The starting design is a 79-residue helical minibinder with no dependable predicted placement on its target, the Gnk2-homologous domain of putative cysteine-rich repeat secretory protein 16 from Arabidopsis thaliana. Every structure and every effect on binding described here is computed, not measured.

Target sequence: DKDNDFCMSNKKKMNVDSFGEKWMTFLDNLVGIALKDHLYAAGDTRFGTKKLYGMVQCRLDIYNNSCRECVGHIAVKFQDCWHGKQGARVLGSGCNFRYELYPF

Starting binder sequence: SEYYKLIMLLAKFNMIAGEKSSEEYAKLGDAIDKKSVKEIIKVAEKIVKKLIKKHKSDKKKAKLLKKLEKAVADLKAAN

The predicted pose of the binder on its target:
């Protein structure tokens, strides 16, 4: 339900020149892994001199192909919250994702 | 799926261009929630047309917007 959707983000800013493209590519990769491994994936990727840590989770009981739609939907829906921030957690009714510049 | 490609390209463009949420993005979210492919296509076409107009003088953004336009066309053709 829409009442349960929300985004929490770290107010510290991120260099936006490359971040959006890097995160969306990494998130896409995580979703691909999640679809093959119990609808959950976590990992890290290089981001300049730092690491970008991420996770994605989709509900097991709802949709085979809906995981991708859900993740894309909440990424766009909450872009003003997470875009350009050093970390965020975005939750929707069927999926969620999180990224940080530190392991979690 | 063509939905996923479109949505991810749109998110990518918005971040590169510094685009903020608008009334049209709320309508897109609504269409996705209702699982209405017809409405998703309609709203996405409107968004992409507006973005093309706004950014037509920037070669890098225009190239990505062509990809967005193709993604909408592909979704349309698949449905």
């Amino acid at each position: 339900d829409k009442d349960n959707d929300f985004c929490m983000s770290n107010k510290k800013k991120m260099n936006v020149d490359s971040f959006g493209e890097k995160w969306m590519t990494f998130l896409d990769n995580l979703v691909g892994i999640a679809l093959k491994d119990h609808l959950y994936a976590a990992g890290d990727t290089r981001f300049g001199t730092k690491k970008l840590y991420g996770m994605v989770q989709c509900r097991l009981d709802i949709y085979n192909n809906s995981c991708r739609e859900c993740v894309g939907h909440i990424a766009v829906k909450f872009q003003d919250c997470w875009h350009g921030k050093q970390g965020a957690r975005v939750l929707g009714s069927g999926c969620n994702f999180r990224y940080e510049l530190y392991p979690f | 799926s063509e939905y996923y490609k479109l949505i991810m390209l749109l998110a990518k463009f918005n971040m590169i261009a510094g685009e903020k949420s608008s009334e049209e993005y709320a309508k897109l979210g609504d269409a996705i929630d209702k699982k209405s492919v017809k409405e998703i296509i309609k709203v996405a076409e409107k968004i992409v047309k507006k973005l093309i107009k706004k950014h037509k003088s920037d070669k890098k953004k225009a190239k990505l917007l062509k990809k967005l336009e193709k993604a909408v066309a592909d979704l349309k053709a698949a449905n």

## Candidate 1: I7A

I7A shortens a side chain in the binder's first helix, where Ile7 has no assignable contacts. The variant gains a great deal of predicted affinity and becomes the current lead. The binder now settles into place with Ala7 against target Gly72. A methyl group probably lets the two helices approach more closely than a branched isoleucine does.

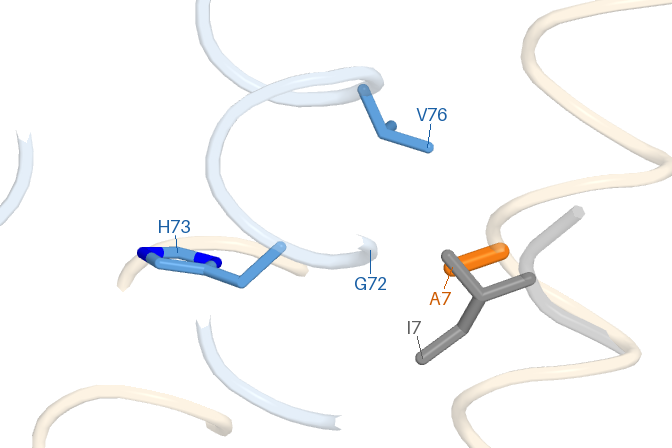
I7A beside target Gly72, His73 and Val76, with the old side chain gray, the new one orange and target residues blue. Here and below, any dashes link polar atoms that lie close in one sampled model; the discussion ignores those that don't recur across predictions.

## Candidate 2: K5D

K5D reverses the charge of binder Lys5, a first-helix residue with no lasting target contact. The computed verdict is a loss, and the current lead stays. Asp5 finds no partner either. Binder Ile16 reaches target Glu21 and binder Asp33 hydrogen-bonds to target His73, while binder Tyr4 stops resting against target Asp28. These mixed changes do not clearly explain the result.

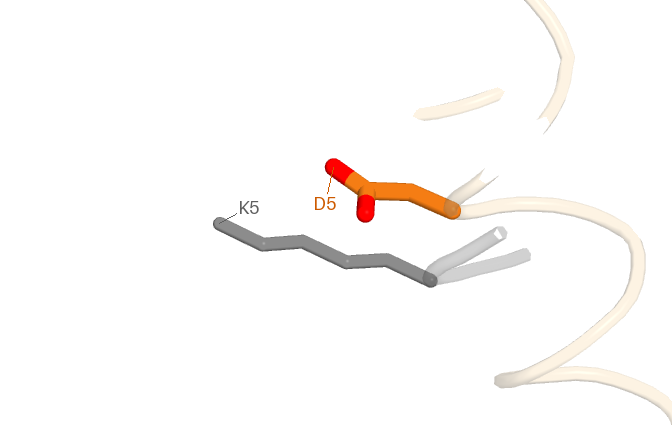
K5D, with no target residue near enough to draw.

## Candidate 3: A11G and I32E

A11G removes a first-helix methyl that touches target Met24 and Ala75, and I32E charges a second-helix position lying against target His73. Modelled in complex, the variant seems a much weaker binder and is dropped. Its placement becomes uncertain. Glycine may loosen the helix and glutamate may resist burial, but their effects cannot be separated.

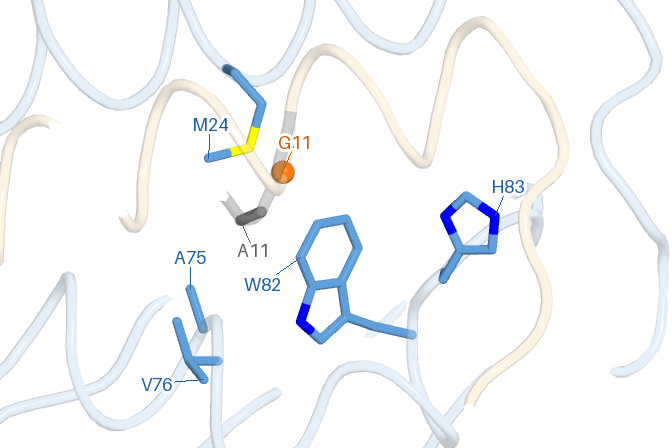
A11G near target Met24, Ala75 and Val76.

## Candidate 4: E2D, K5D and G29V

E2D, in the binder's opening loop, and K5D alter residues without regular partners. G29V enlarges a second-helix glycine that only grazes target His73. Per the model, the combination probably boosts affinity, and all three replacements enter the current lead.

Binder Asp2 and Asp5 both form salt bridges with target Arg68, although Asp2 also lies against the like-charged target Glu69. Binder Val29 meets target Lys77, binder Asp33 hydrogen-bonds to target His73, and binder Tyr4 shifts its packing from target Asp28 to Val31. Since K5D alone is unfavorable, its value seems to depend on the accompanying replacements.

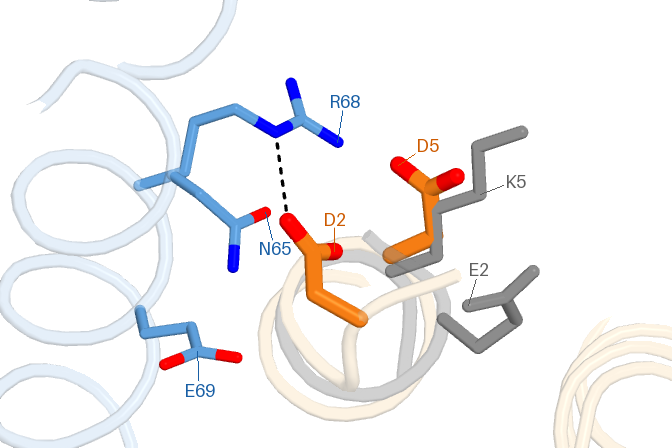
E2D and K5D with target Asn65, Arg68 and Glu69.

## Candidate 5: D5Y and M8Y

D5Y replaces an aspartate paired with target Arg68, and M8Y a first-helix methionine nestled among target Met24, Leu27 and Asp28. The variant loses much of its predicted affinity and is set aside. No reliable arrangement emerges. The missing charge, a rigid ring in place of flexible methionine, or both could be responsible.

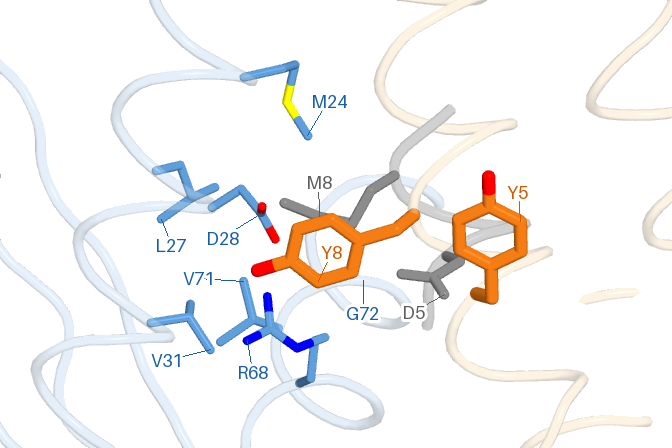
M8Y and D5Y among target Met24, Leu27, Asp28 and Arg68.

## Candidate 6: Y4F

Y4F removes the hydroxyl from binder Tyr4, a first-helix residue that hydrogen-bonds to target Asp28 and touches target Val31, Arg68 and Val71. The prediction is a large loss, so tyrosine stays.

The binder shifts, and Phe4 lies among target Met24, Leu27, Asp28, Arg68, Val71 and Gly72. Binder Leu10 and Ile32 reach target Val76, but binder Asp2 loses its salt bridge to target Arg68. The hydroxyl probably holds the helix in register, a role that extra nonpolar contact does not fill.

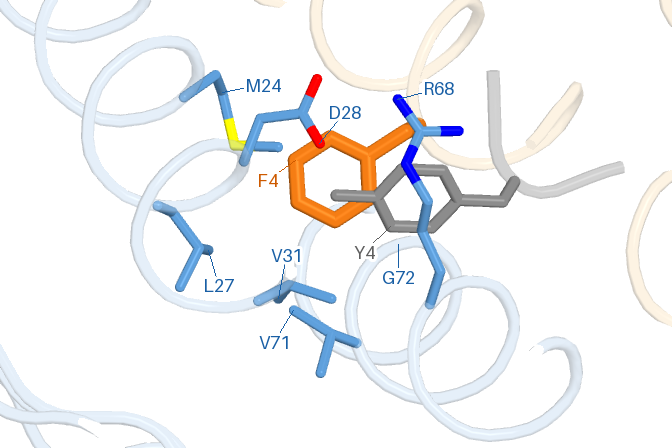
Y4F surrounded by target Met24, Leu27, Asp28, Arg68 and Val71.

## Candidate 7: Y4F, D5L and S21V

Y4F, D5L and S21V make three binder side chains nonpolar. In the current lead, Tyr4 hydrogen-bonds to target Asp28, Asp5 pairs with target Arg68, and the loop residue Ser21 bonds to target Asp80 through backbone and side chain. The modelled variant appears to bind far more weakly and is discarded. It has no settled position, plausibly because polar anchors disappear at both ends of the first helix, though Y4F alone already carries a large penalty.

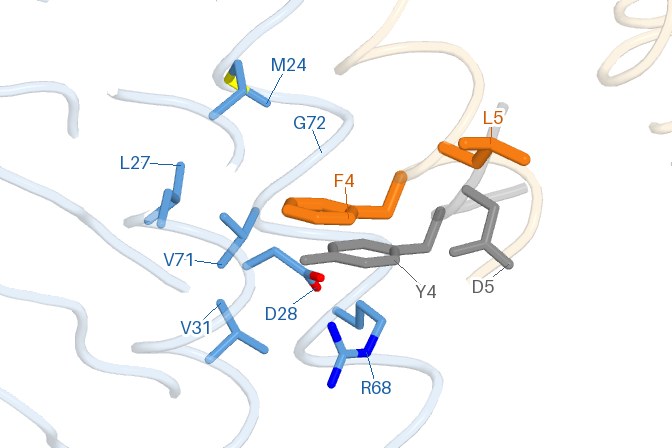
Y4F and D5L near target Asp28, Val31 and Arg68.

## Candidate 8: D2G, Y4F and M8Y

D2G removes a side chain bridging to target Arg68, Y4F removes the hydroxyl directed at target Asp28, and M8Y changes the residue covering target Met24, Leu27 and Asp28. The model indicates sharply lower affinity, and none is kept.

Gly2 has no regular partner, Phe4 moves to target Asn65 and Glu69, and Tyr8 touches target Met24 and Arg68. Binder Asp5 also loses its salt bridge. The start of the helix seems to slip, with no single replacement clearly to blame.

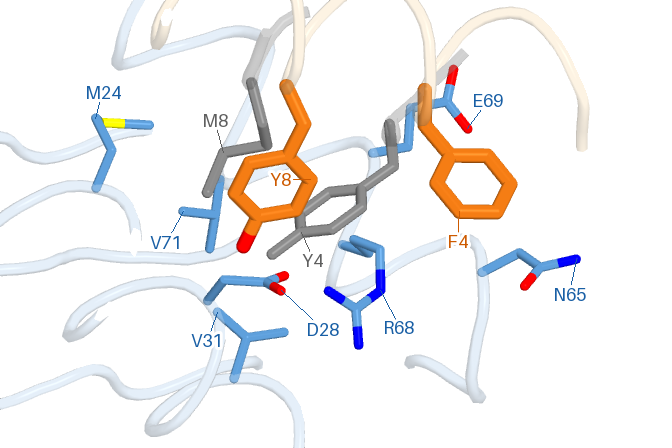
M8Y and Y4F with target Met24, Asn65, Arg68 and Glu69.

## Candidate 9: I32L

I32L moves the branch point of a second-helix side chain resting on target His73. The variant gains predicted affinity and becomes the current lead. Leu32 keeps that contact and adds target Val76, while binder Asp2 no longer presses against target Glu69. Leucine's shape probably fits this patch better, and it also tends to favor helices.

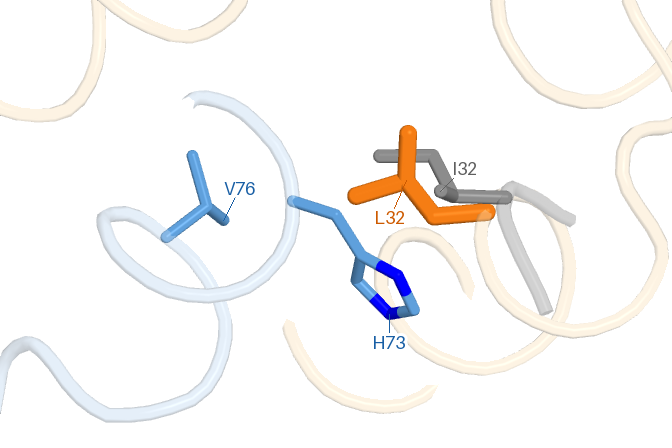
I32L beside target His73 and Val76.

## Candidate 10: D33F

D33F puts an aromatic ring in place of the second-helix aspartate that hydrogen-bonds to target His73. The computed result is a heavy loss, and Asp33 is retained. The model can no longer place the binder with confidence. Phenylalanine cannot make that hydrogen bond, and an acid likely suits the neighborhood of target His73 and Lys77 better.

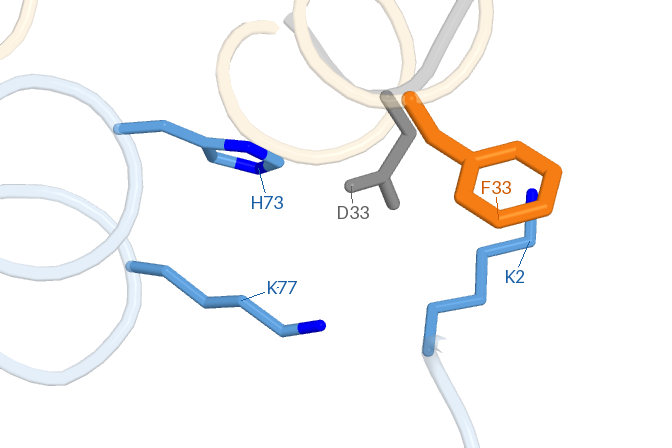
D33F, overlaid on the earlier design's pose, with target Lys2, His73 and Lys77.

## Candidate 11: Y4V

Y4V removes both the hydroxyl bonded to target Asp28 and the ring lying against target Val31, Arg68 and Val71. In the model this looks like a far weaker binder, and it is not adopted. No dependable complex forms. Valine is probably too short to span these two target helices, and it offers no polar group.

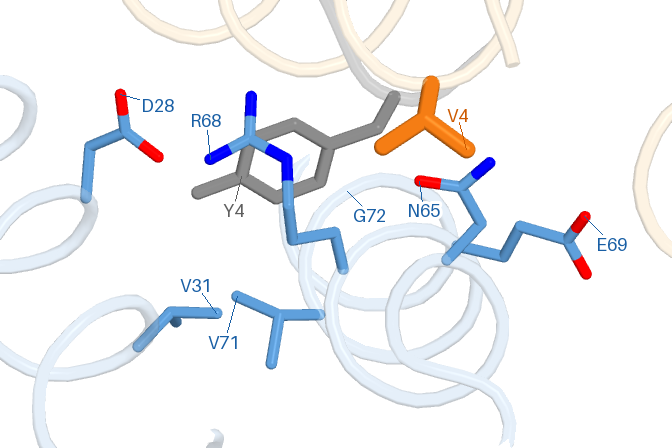
Y4V near target Asp28, Val31, Arg68 and Val71.

## Candidate 12: Y4F with Leu32 present

Y4F again deletes the hydroxyl that bonds to target Asp28, now in a binder carrying Leu32. According to the model, affinity probably falls steeply, so the current lead stands. This time the placement is unresolved altogether. With the ring preserved, the result points to the hydroxyl as an important part of tyrosine's contribution.

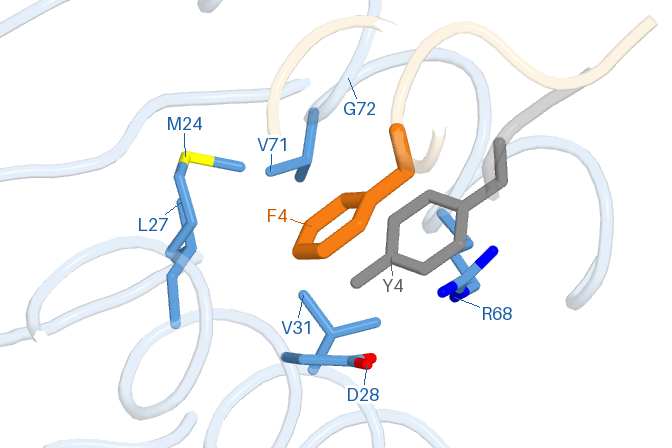
Y4F among target Leu27, Asp28, Val31 and Val71.

## Candidate 13: M8H, N14Q and L32Q

M8H alters the binder's contact with target Met24, Leu27 and Asp28. N14Q lengthens a first-helix amide hydrogen-bonded to target Gln79, and L32Q replaces the leucine on target His73 and Val76. The variant suffers a large drop in predicted affinity and is rejected. It lacks a trustworthy docking position. Making two hydrophobic contacts polar is a plausible cause, though the longer amide may also contribute.

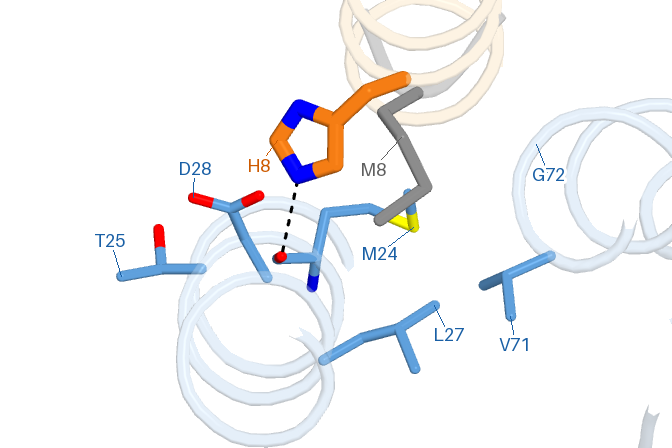
M8H with target Met24, Thr25, Leu27 and Asp28.

## Candidate 14: Y4W and E19K

Y4W enlarges the binder ring that bonds to target Asp28, and E19K reverses the charge of a loop residue that just brushes target Asp80 and His83. The predicted verdict is a large loss, and neither is carried forward. The binder's position becomes unclear. A poor fit for tryptophan would agree with the other replacements of binder Tyr4, but E19K cannot be ruled out.

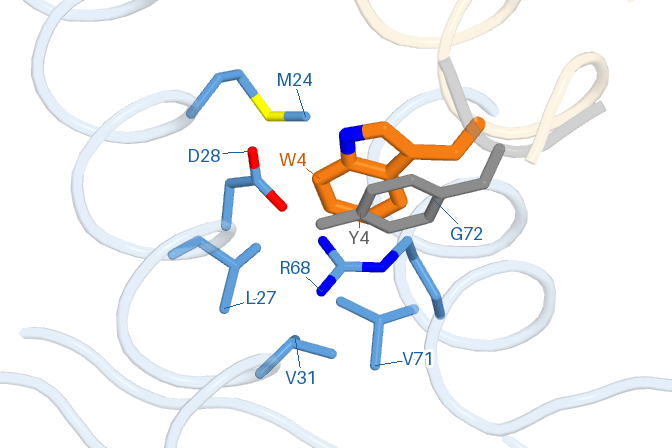
Y4W beside target Asp28, Val31, Arg68 and Val71.

## Candidate 15: A7I

A7I restores the original isoleucine where binder Ala7 meets target Gly72. Modelled with the target, the variant seems to bind much more weakly, so alanine stays. Ile7 still touches that glycine, but binder Tyr4 loses target Val31 and Val71, and binder Leu32 loses target Val76. The extra bulk probably wedges the surfaces apart, disturbing contacts on both binder helices.

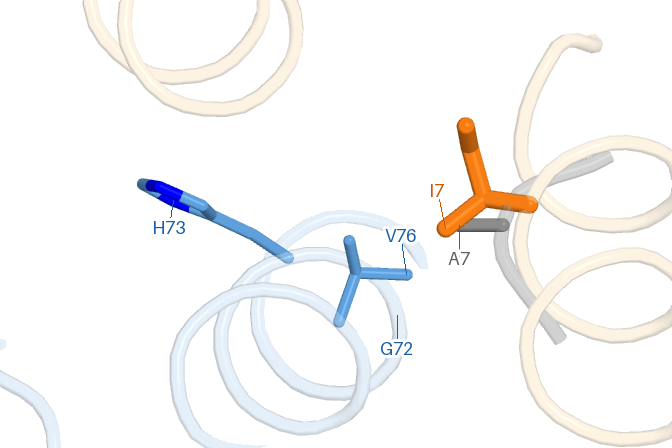
A7I against target Gly72, His73 and Val76.

## Candidate 16: D5W

D5W exchanges an aspartate salt-bridged to target Arg68 for a large aromatic residue. Per the model, it probably lowers affinity, and the current lead is unchanged. Trp5 makes no persistent contact. Binder Ser1 and Ser21 gain hydrogen bonds to target Glu69 and Gln79, respectively, but binder Tyr4 leaves target Val31 and binder Asp33 loses its bond to target His73. The additions apparently do not repay these losses and the missing salt bridge.

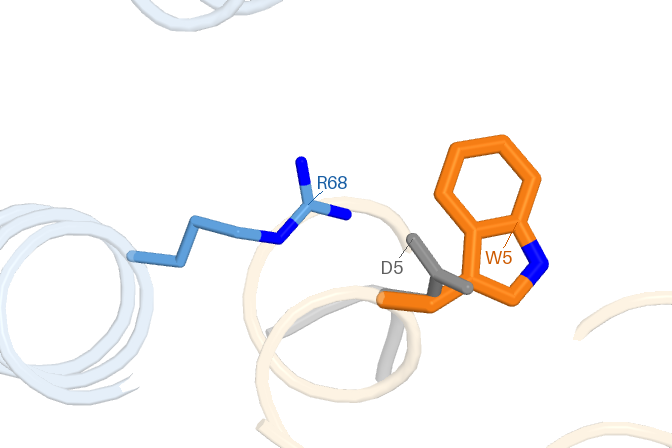
D5W next to target Arg68.

## Candidate 17: D2A

D2A removes the loop carboxylate that pairs with target Arg68 and sits near target Glu69. The variant loses substantial predicted affinity and is not kept. Ala2 has no stable partner, and binder Asp5 loses its own bridge to target Arg68. The two aspartates seem to engage the arginine together, which could also explain why K5D alone forms no bridge.

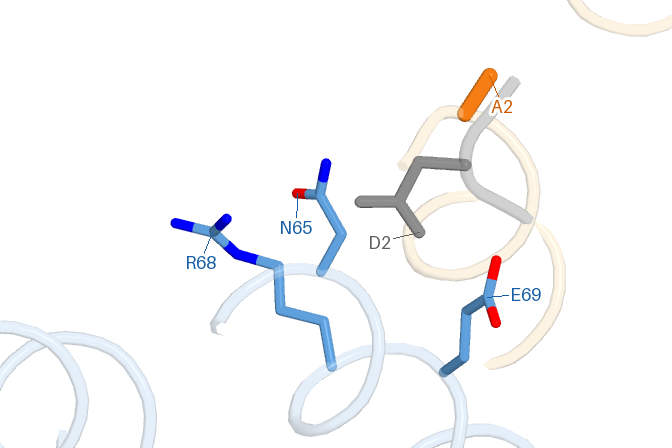
D2A with target Asn65, Arg68 and Glu69.

## Candidate 18: Y25F and L51Y

Y25F takes the hydroxyl off a second-helix tyrosine lying against target Gln79, and L51Y changes a third-helix residue with no consistent target contact. The computed verdict is a gain, and both join the current lead. Phe25 touches target Val76 as well as Gln79, and binder Met15 gains target Met24. Tyr51 remains without a partner. Better nonpolar packing around Phe25 is a plausible reason, but an indirect effect of L51Y is possible.

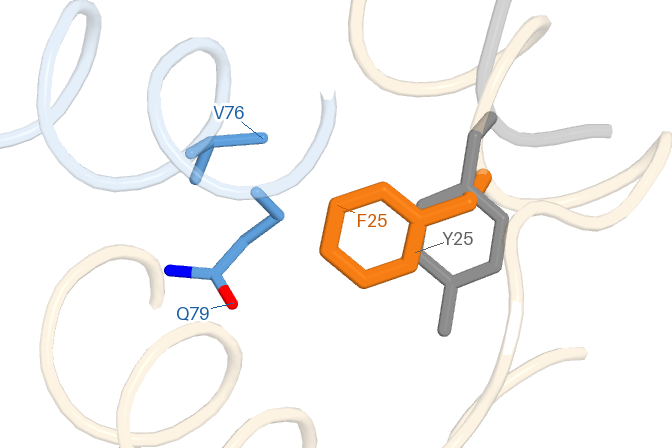
Y25F beside target Val76 and Gln79.

## The resulting design and what the target favors

Candidate 18 is the best design overall, carrying E2D, K5D, I7A, Y25F, G29V, I32L and L51Y. It has a confidently modelled interface and is predicted to bind far better than the starting design.

Final binder sequence: SDYYDLAMLLAKFNMIAGEKSSEEFAKLVDALDKKSVKEIIKVAEKIVKKYIKKHKSDKKKAKLLKKLEKAVADLKAAN

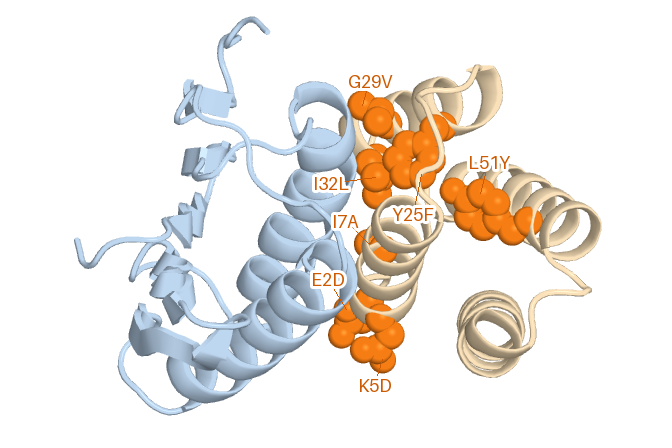
The whole final complex, with the target pale blue, the binder pale orange and side chains that differ from the start as orange spheres.

On the binder's first helix, the predictions favor a small alanine at position 7, facing target Gly72, and tyrosine at position 4, combining ring packing with a hydrogen bond to target Asp28. Binder Met8, Ala11 and Met15 cover the area around target Met24, though none is tested alone. On the second helix, they favor nonpolar side chains around target Val76 and Lys77. Binder Leu32 has the clearest support, while Phe25 and Val29 arrive with other replacements.

Around this core, the predictions favor aspartates at binder positions 2 and 5 for target Arg68, and at position 33 for target His73 and Lys77. The final model also links binder Lys12, Asn14 and Ser21 to target Glu21, Gln79 and Asp80, respectively. The changes to avoid, on these predictions, are added bulk at binder position 7, replacing Tyr4 even with phenylalanine, trading the interface aspartates for nonpolar residues and, less certainly, putting polar or aromatic side chains at position 8 or polar ones at position 32.